# Substitutions in a minibinder against FbpC 2

The target was the bacterial Fe(3+) ions import ATP-binding protein FbpC 2.

Target sequence: MLTVENLALHGVKPLSFDLEAGDCLAVAGPSGSGKTLLLRALSDLDPVTGNIYLNGRERTDFNGPEWRTHIRYFAAEPAWWDETARPHIPQTNAAEPMIEKLGLAAKLLDRPIRELSTGERQRLALLRGLADDPDVILLDEPTSALDAEARSRVEALILAALGQGKCVILVTHDGDQAKRLAKRKLVLGESEPRFEKI

Starting minibinder: FRSILDDVRENMDDDGYREVLGLVLDVPDAASADAARRRLWRITAATRSHGLEMMAQAVDDMAQQPRYATPRAFRDAVRRMVLHQRRLAR

Computed backbone of the complex, before any changes:
């Protein structure tokens, strides 16, 4: 369960909301409306004022690295710091089955990342992060470069995570995707942020 | 054998070099790593360098992985990334 109280984002009125275990919150709004700022603040990548609680424990009771073992941000354009994907992937039992579920050929792990498609990089970044088994999954346009089949595979992984009691926040411009995965939406970009049932 | 400082100096040639030096030299613990990471983002905004922006995003992604949670592990990962970027520039 994620609890957010008076989270102050630049250019956005303070946000307060709860996200229950197994629930997904969709986030929509125009470019520059604060969607990425929200996700970065929740993962303690950017400094923020306000209170964030994970299962009743306040963020300030964690150091940054400890907090991020529980709350993981997936950037719209994932970055890499080695030539191939394999050095980035946790050596866990969860990683191997996830390669197949994402529709990836295992040999892609050993190809130069510069030779991979944007969609392959997006799915490998999901593998990289989900293999660490975070409790809260913050997704910034995770399927934007994917065809319908690859998107369906990613959405199936998100649904499985929700079924395991994970929390998900999904930034997407695809209203149908939001309806498939979430029961409510936060709309940013107007004078007041608002929540809608979907 | 070369120091991390010498390697960074030889692979960077602008104001980004001085601030990447700050990241490498000022990461003794988790709090220092976060401060250095946020400074790198400010540099990318000022210089509008895509290469520095991608480096800053990579440092953010490292900061989210449990294996880089200690200051030493984080510093070693950043050093290795800088050395990798040098090889790509050849």
């Amino acid at each position: 369960m994620l609890t957010v109280e008076n989270l102050a984002l630049h250019g956005v009125k303070p946000l307060s909301f709860d996200l229950e275990a197994g629930d997904c919150l969709a986030v929509a709004g125009p470019s520059g409306s604060g969607k990425t700022l929200l996700l970065r603040a929740l993962s303690d990548l950017d400094p923020v004022t306000g209170n964030i609680y994970l299962n009743g424990r306040e963020r300030t009771d964690f150091n940054g690295p400890e907090w991020r073992t529980h709350i993981r941000y997936f950037a719209a354009e994932p970055a890499w710091w080695d030539e191939t994907a394999r050095p980035h992937i946790p050596q866990t039992n969860a990683a191997e089955p996830m390669i197949e579920k994402l529709g990836l050929a295992a040999k892609l792990l050993d190809r130069p990342i510069r030779e991979l498609s944007t969609g392959e990089r997006q799915r490998l970044a999901l593998l990289r992060g989900l293999a660490d088994d975070p409790d809260v999954i913050l997704l910034d346009e995770p399927t934007s470069a994917l065809d319908a089949e690859a998107r369906s595979r990613v959405e199936a992984l998100i649904l499985a995570a929700l079924g395991q009691g994970k929390c998900v926040i999904l930034v997407t411009h695809d209203g149908d995707q939001a309806k498939r995965l979430a029961k409510r939406k936060l709309v940013l970009g107007e004078s007041e942020p608002r929540f809608e049932k979907i | 054998f070369r120091s991390i400082l010498d390697d960074v100096r030889e692979n960077m040639d602008d104001d980004g070099y001085r601030e990447v030096l700050g990241l490498v030299l000022d990461v003794p613990d988790a709090a220092s790593a976060d401060a250095a990471r946020r400074r790198l983002w400010r540099i990318t905004a000022a210089t509008r360098s895509h290469g520095l922006e991608m480096m800053a995003q990579a440092v953010d992604d490292m900061a989210q992985q449990p294996r880089y949670a200690t200051p030493r592990a984080f510093r070693d990962a950043v050093r290795r990334m800088v050395l990798h970027q040098r090889r790509l520039a050849r």

All structures and outcomes described here were predicted by a model, not measured, and real binding may differ.

## 1. Position 65

Serine in place of the binder's Gln65 left predicted binding about the same. This loop glutamine had rested against target Trp81 and Arg128, whereas serine only grazed target Arg72 and Asp132, suggesting that the packing was dispensable. The starting sequence remained the working design.

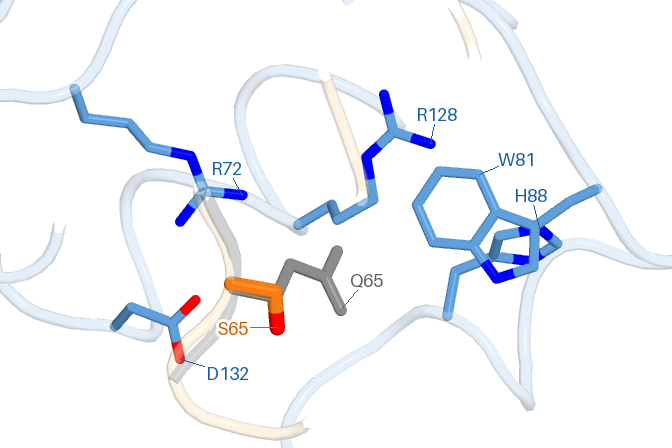
Binder Gln65 (gray) and its replacement serine (orange) are shown with target Arg72, Trp81, His88, Arg128 and Asp132 (blue). Here and below, any dashes link polar atoms that lie close in one sampled model; the text counts only contacts that most of the models share.

## 2. Position 62

Asparagine in place of Met62, in binder helix 4, was predicted to weaken binding. Both residues lay against target Trp81, but the binder shifted and its Asp34 lost a salt bridge to target Arg68. A short polar amide probably suited the indole ring less well than methionine, which was retained.

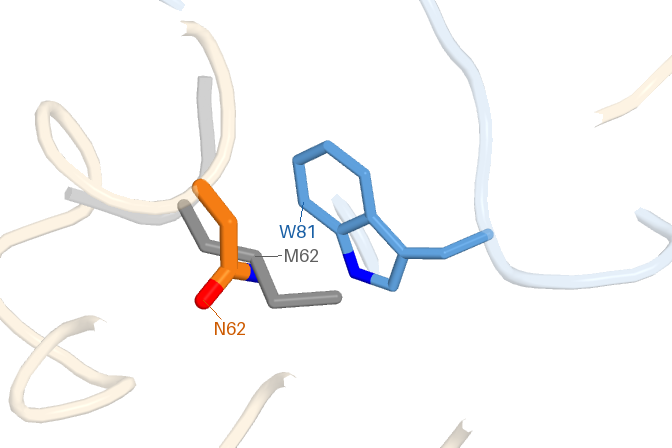
Asparagine in place of Met62, with target Trp81.

## 3. Position 84

With arginine in place of His84, in binder helix 5, predicted affinity rose. Histidine had contacted target Asp82 and Glu83, hydrogen bonding to the latter's backbone. Arginine formed a salt bridge with Glu83, and its positive charge likely complemented this acidic patch. The candidate became the working design.

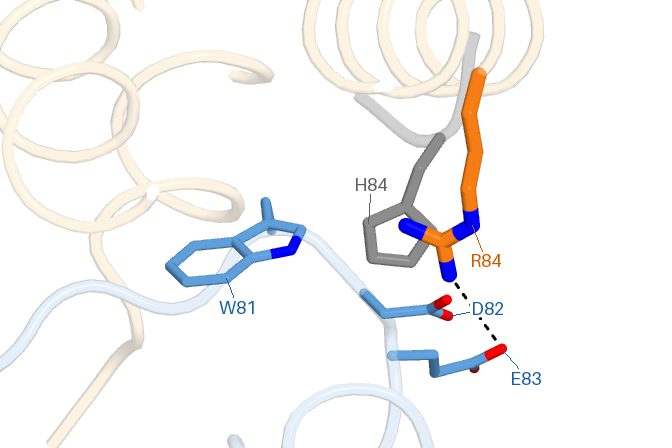
Arginine in place of His84, with target Trp81, Asp82 and Glu83.

## 4. Position 4

Valine in place of Ile4, in binder helix 1, made little difference in silico. The smaller side chain kept the contact with target Ala79 and added Trp80, while binder Tyr68 lost its hydrogen bond to target Trp81. The substitution was not adopted.

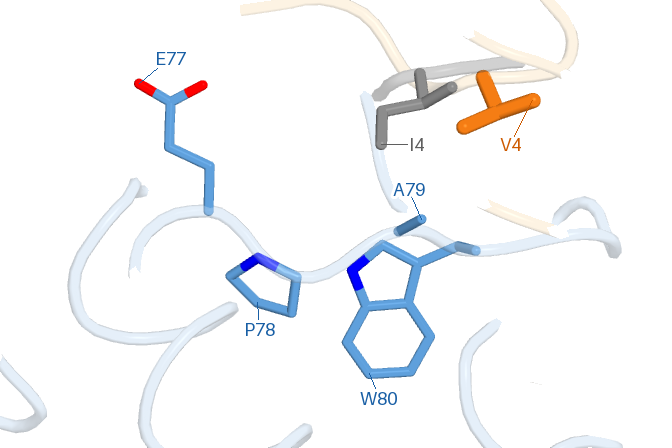
Valine in place of Ile4, with target Glu77, Pro78, Ala79 and Trp80.

## 5. Position 63

Arginine in place of Ala63, in binder helix 4, lowered predicted affinity. The backbone hydrogen bond to target Arg68 survived, but two positive side chains now lay close together, and packing against target Asn63, Pro65 and Thr69 was lost. Bulk and repulsion may both have contributed. Alanine was kept.

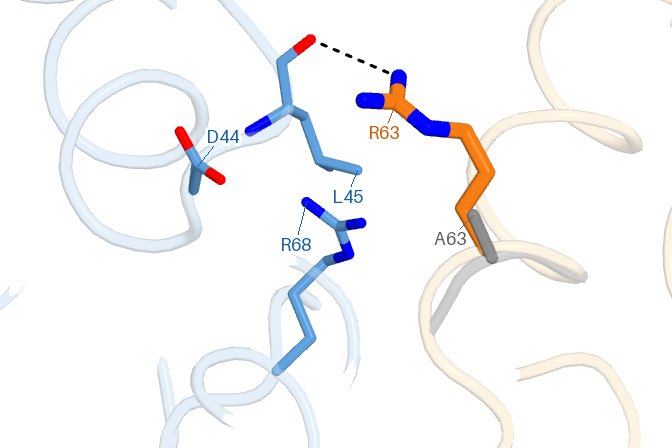
Arginine in place of Ala63, with target Asp44, Leu45 and Arg68.

## 6. Positions 4, 62 and 65

A candidate with tryptophan in place of each of Ile4, Met62 and Gln65 greatly underperformed the working design in silico and was discarded. Between them, the original residues had contacted target Ala79, Trp81 and Arg128. The altered binder could not be placed reliably, so crowding remained a conjecture and no single substitution could be blamed.

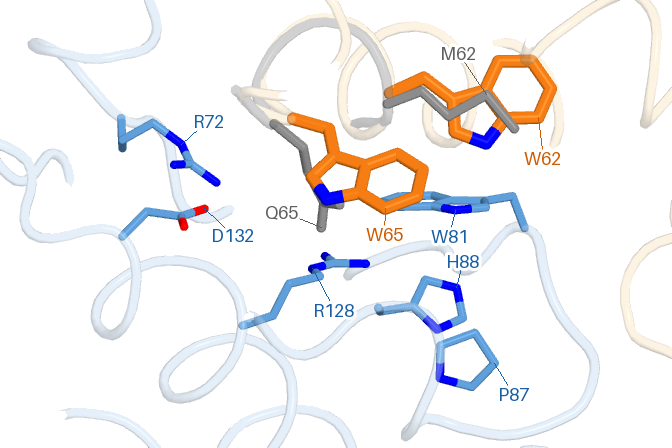
Tryptophan in place of Gln65 and Met62, with target Arg72, Trp81, Pro87, His88, Arg128 and Asp132.

## 7. Position 69

With tyrosine in place of Ala69, in a binder loop, predicted binding was weaker. Alanine had only brushed target Pro65, whereas tyrosine hydrogen bonded to its backbone and lay against both it and target Thr69. However, binder Ala30 lost contact with target Asn63 and Pro65, suggesting that the ring disturbed existing packing. The candidate was dropped.

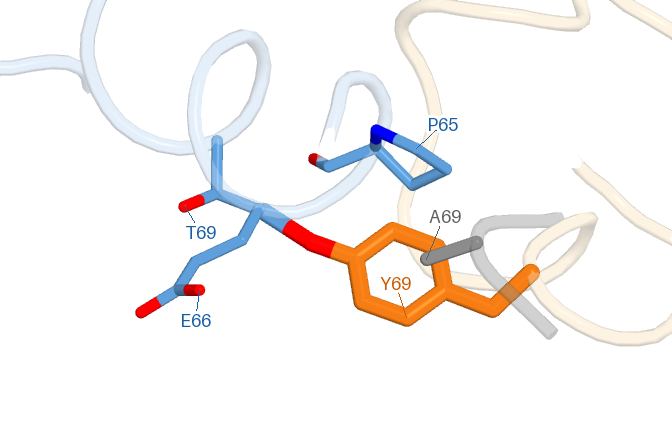
Tyrosine in place of Ala69, with target Pro65, Glu66 and Thr69.

## 8. Position 67

Leucine in place of the binder's loop residue Arg67 was predicted to weaken binding and was not kept. Arginine had hydrogen bonded to the backbone of target Pro87 and His88, while leucine found no lasting partner. The cost could have come from the lost bonds or from exposing a hydrophobic side chain.

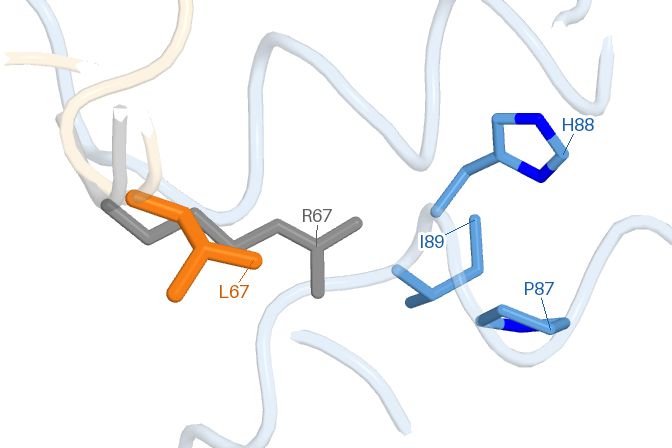
Leucine in place of Arg67, with target Pro87, His88 and Ile89.

## 9. Positions 1, 4 and 61

Together, tyrosine in place of Phe1, valine in place of Ile4 and glutamate in place of Asp61 raised predicted affinity. At the binder's N terminus, tyrosine settled against target Arg121, which phenylalanine had only grazed. Valine traded packing against target Ala79 for a faint contact with Trp80.

In helix 4, glutamate lost aspartate's hydrogen bond to the target Ala79 backbone but kept the salt bridge to target Arg128 and added one to Arg72, plausibly through its longer reach. All three substitutions entered the working design, their separate contributions unresolved.

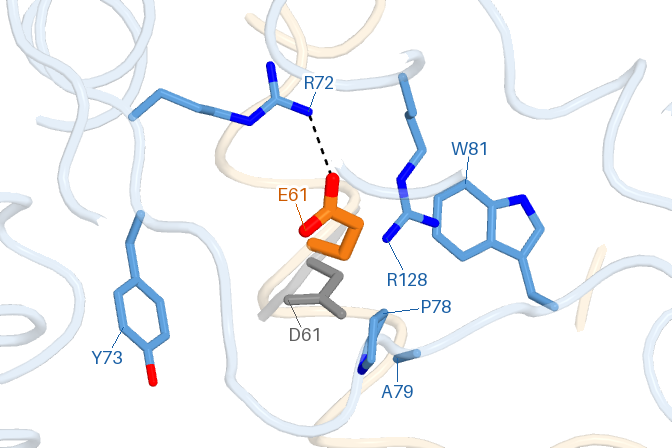
Glutamate in place of Asp61, with target Arg72, Tyr73, Pro78, Ala79, Trp81 and Arg128.

## 10. Position 63

With leucine in place of the binder's Ala63, predicted affinity fell sharply. The backbone hydrogen bond to target Arg68 disappeared, as did contacts of binder Leu5 with target Trp81 and Asp82. Because leucine is uncharged, size seemed the likeliest drawback it shared with arginine here. Alanine stayed.

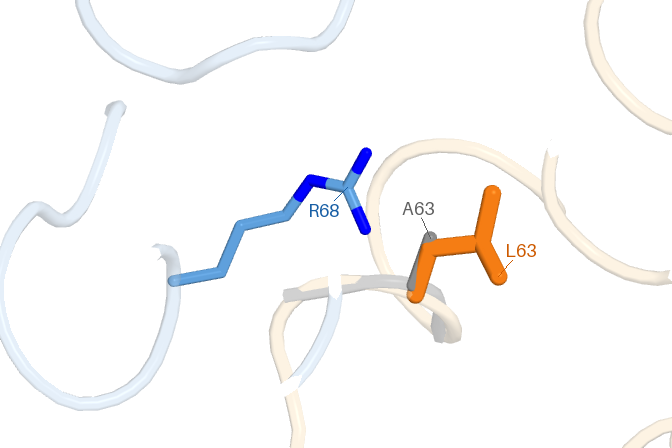
Leucine in place of Ala63, with target Arg68.

## 11. Position 4

Leucine in place of the binder's Val4 left predicted affinity essentially unchanged. It lay against target Ala79, as isoleucine once had, whereas valine had skimmed target Trp80. These aliphatic residues appeared interchangeable, and the working design kept valine.

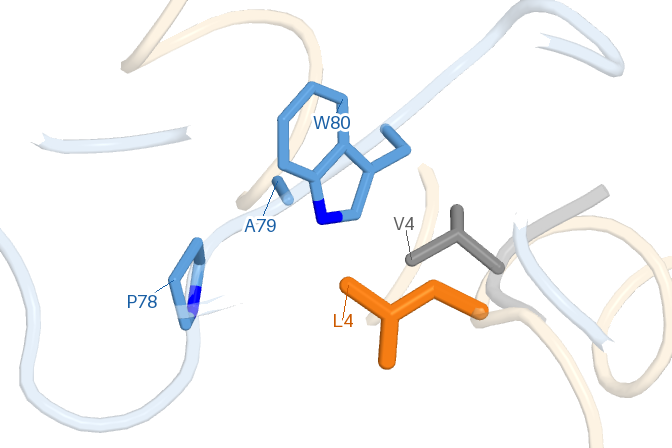
Leucine in place of Val4, with target Pro78, Ala79 and Trp80.

## 12. Position 68

Isoleucine in place of Tyr68, in a binder loop, underperformed in silico. It made fuller contact with target Trp81 than tyrosine had, although binder Arg38 lost contact with target Pro47. The contacts did not clearly explain the result. Tyrosine was retained.

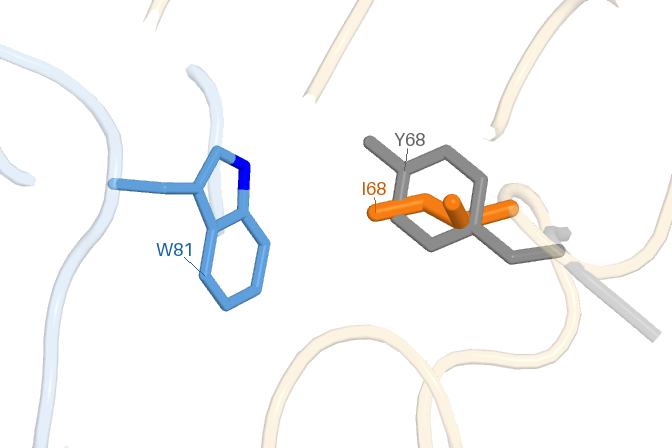
Isoleucine in place of Tyr68, with target Trp81.

## 13. Position 61

With alanine in place of the binder's Glu61, predicted binding held roughly steady. The salt bridges to target Arg72 and Arg128 vanished, but contact with target Trp81 persisted, and binder Tyr68 also settled against that ring. The bridges perhaps added little, or the new packing offset their loss. Glutamate remained.

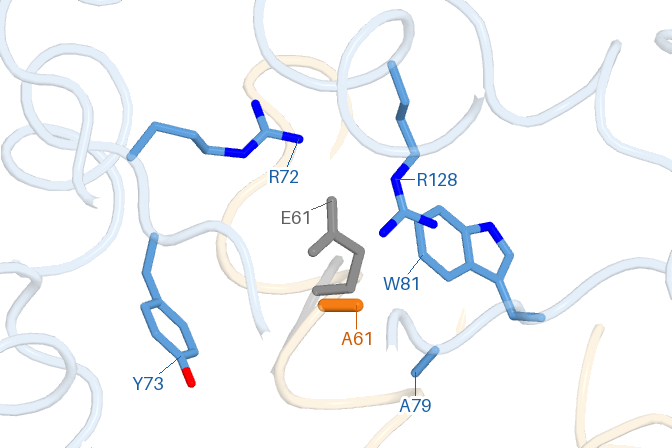
Alanine in place of Glu61, with target Arg72, Tyr73, Ala79, Trp81 and Arg128.

## 14. Positions 4, 34 and 63

Methionine in place of Val4, arginine in place of Asp34 and glutamine in place of Ala63 together gave much weaker predicted binding. Methionine, like valine, scarcely reached target Trp80. In binder helix 3, the charge reversal gained a salt bridge to target Asp44 but replaced the one to target Arg68 with a pairing of like charges.

Glutamine leaned against that same arginine without alanine's backbone hydrogen bond. This fitted a size limit at position 63, although the cause was not isolated. None of the three was kept.

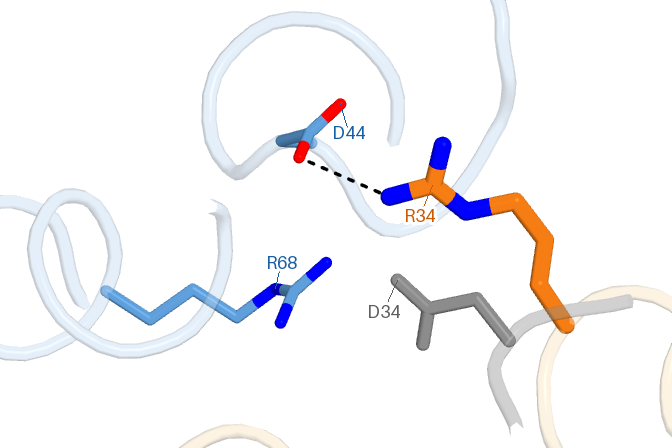
Arginine in place of Asp34, with target Asp44 and Arg68 and the previous binder superimposed on the new pose.

## 15. Position 67

Serine in place of the binder's Arg67 roughly matched the working design in silico and was not adopted. Like leucine, it lost the hydrogen bonds to target Pro87 and His88, though here binder Tyr68 gained packing and a hydrogen bond with target Trp81. Arginine's bonds thus seemed replaceable, and leucine's hydrophobicity may have explained its cost in the earlier background.

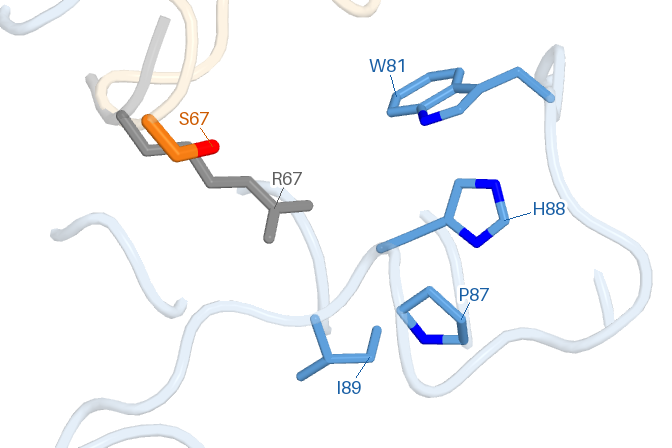
Serine in place of Arg67, with target Trp81, Pro87, His88 and Ile89.

## 16. Position 44

Lysine in place of Thr44, in binder helix 3, was predicted to strengthen binding. Threonine had made no consistent target contact. Lysine formed a salt bridge with target Asp46 and hydrogen bonded to the backbone of target Leu45, apparently outweighing its proximity to the positive target Arg40. The substitution was carried forward.

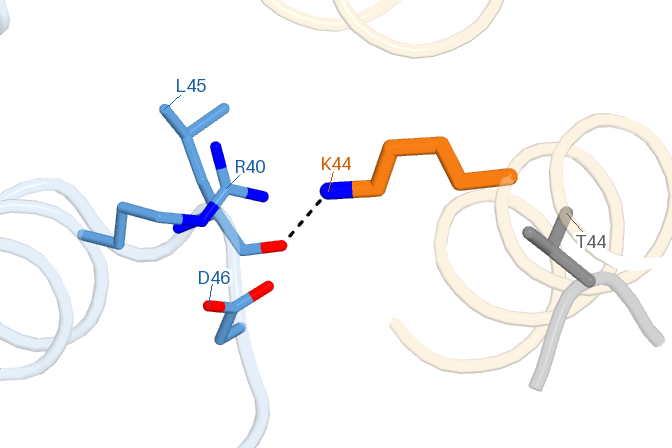
Lysine in place of Thr44, with target Arg40, Leu45 and Asp46 and the previous binder superimposed on the new pose.

## Final design and predicted preferences

Candidate 16 was the best overall, with far stronger predicted binding than the starting design. It carried Tyr1, Val4, Lys44, Glu61 and Arg84.

Final sequence: YRSVLDDVRENMDDDGYREVLGLVLDVPDAASADAARRRLWRIKAATRSHGLEMMAQAVDEMAQQPRYATPRAFRDAVRRMVLRQRRLAR

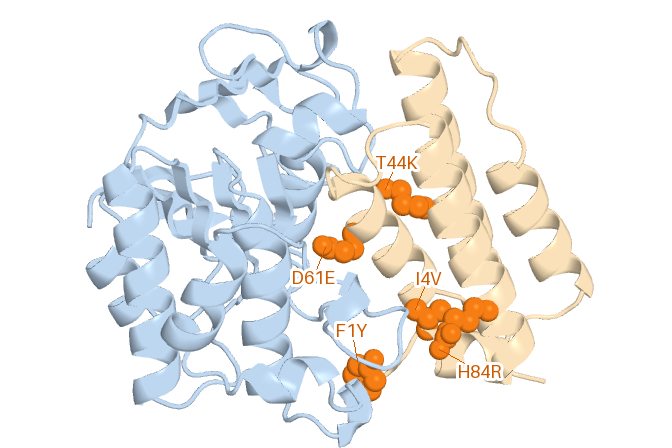
The final complex, with the target pale blue, the binder pale orange and side chains that differ from the start as orange spheres.

The predictions favored a largely hydrophobic surface around target Trp81, supplied by binder Val4, Ala58, Met62 and Met81. Helix 4 also set Asp60 against target Arg40, and Gln64 against target Leu45, Arg72 and Tyr73, though neither position was varied. The clearest gains came from long, positive side chains at binder positions 44 and 84, facing target Asp46 and the Asp82–Glu83 patch, respectively. Binder Tyr1, Val4 and Glu61 were favored as a group, although position 4 accepted several aliphatic residues, position 61 tolerated alanine, and positions 65 and 67 tolerated serine.

The predictions also favored keeping a small alanine at binder position 63, whose backbone bonded to target Arg68. They disfavored larger residues there, as well as asparagine at 62, leucine at 67, isoleucine at 68, tyrosine at 69 and simultaneous tryptophans at 4, 62 and 65.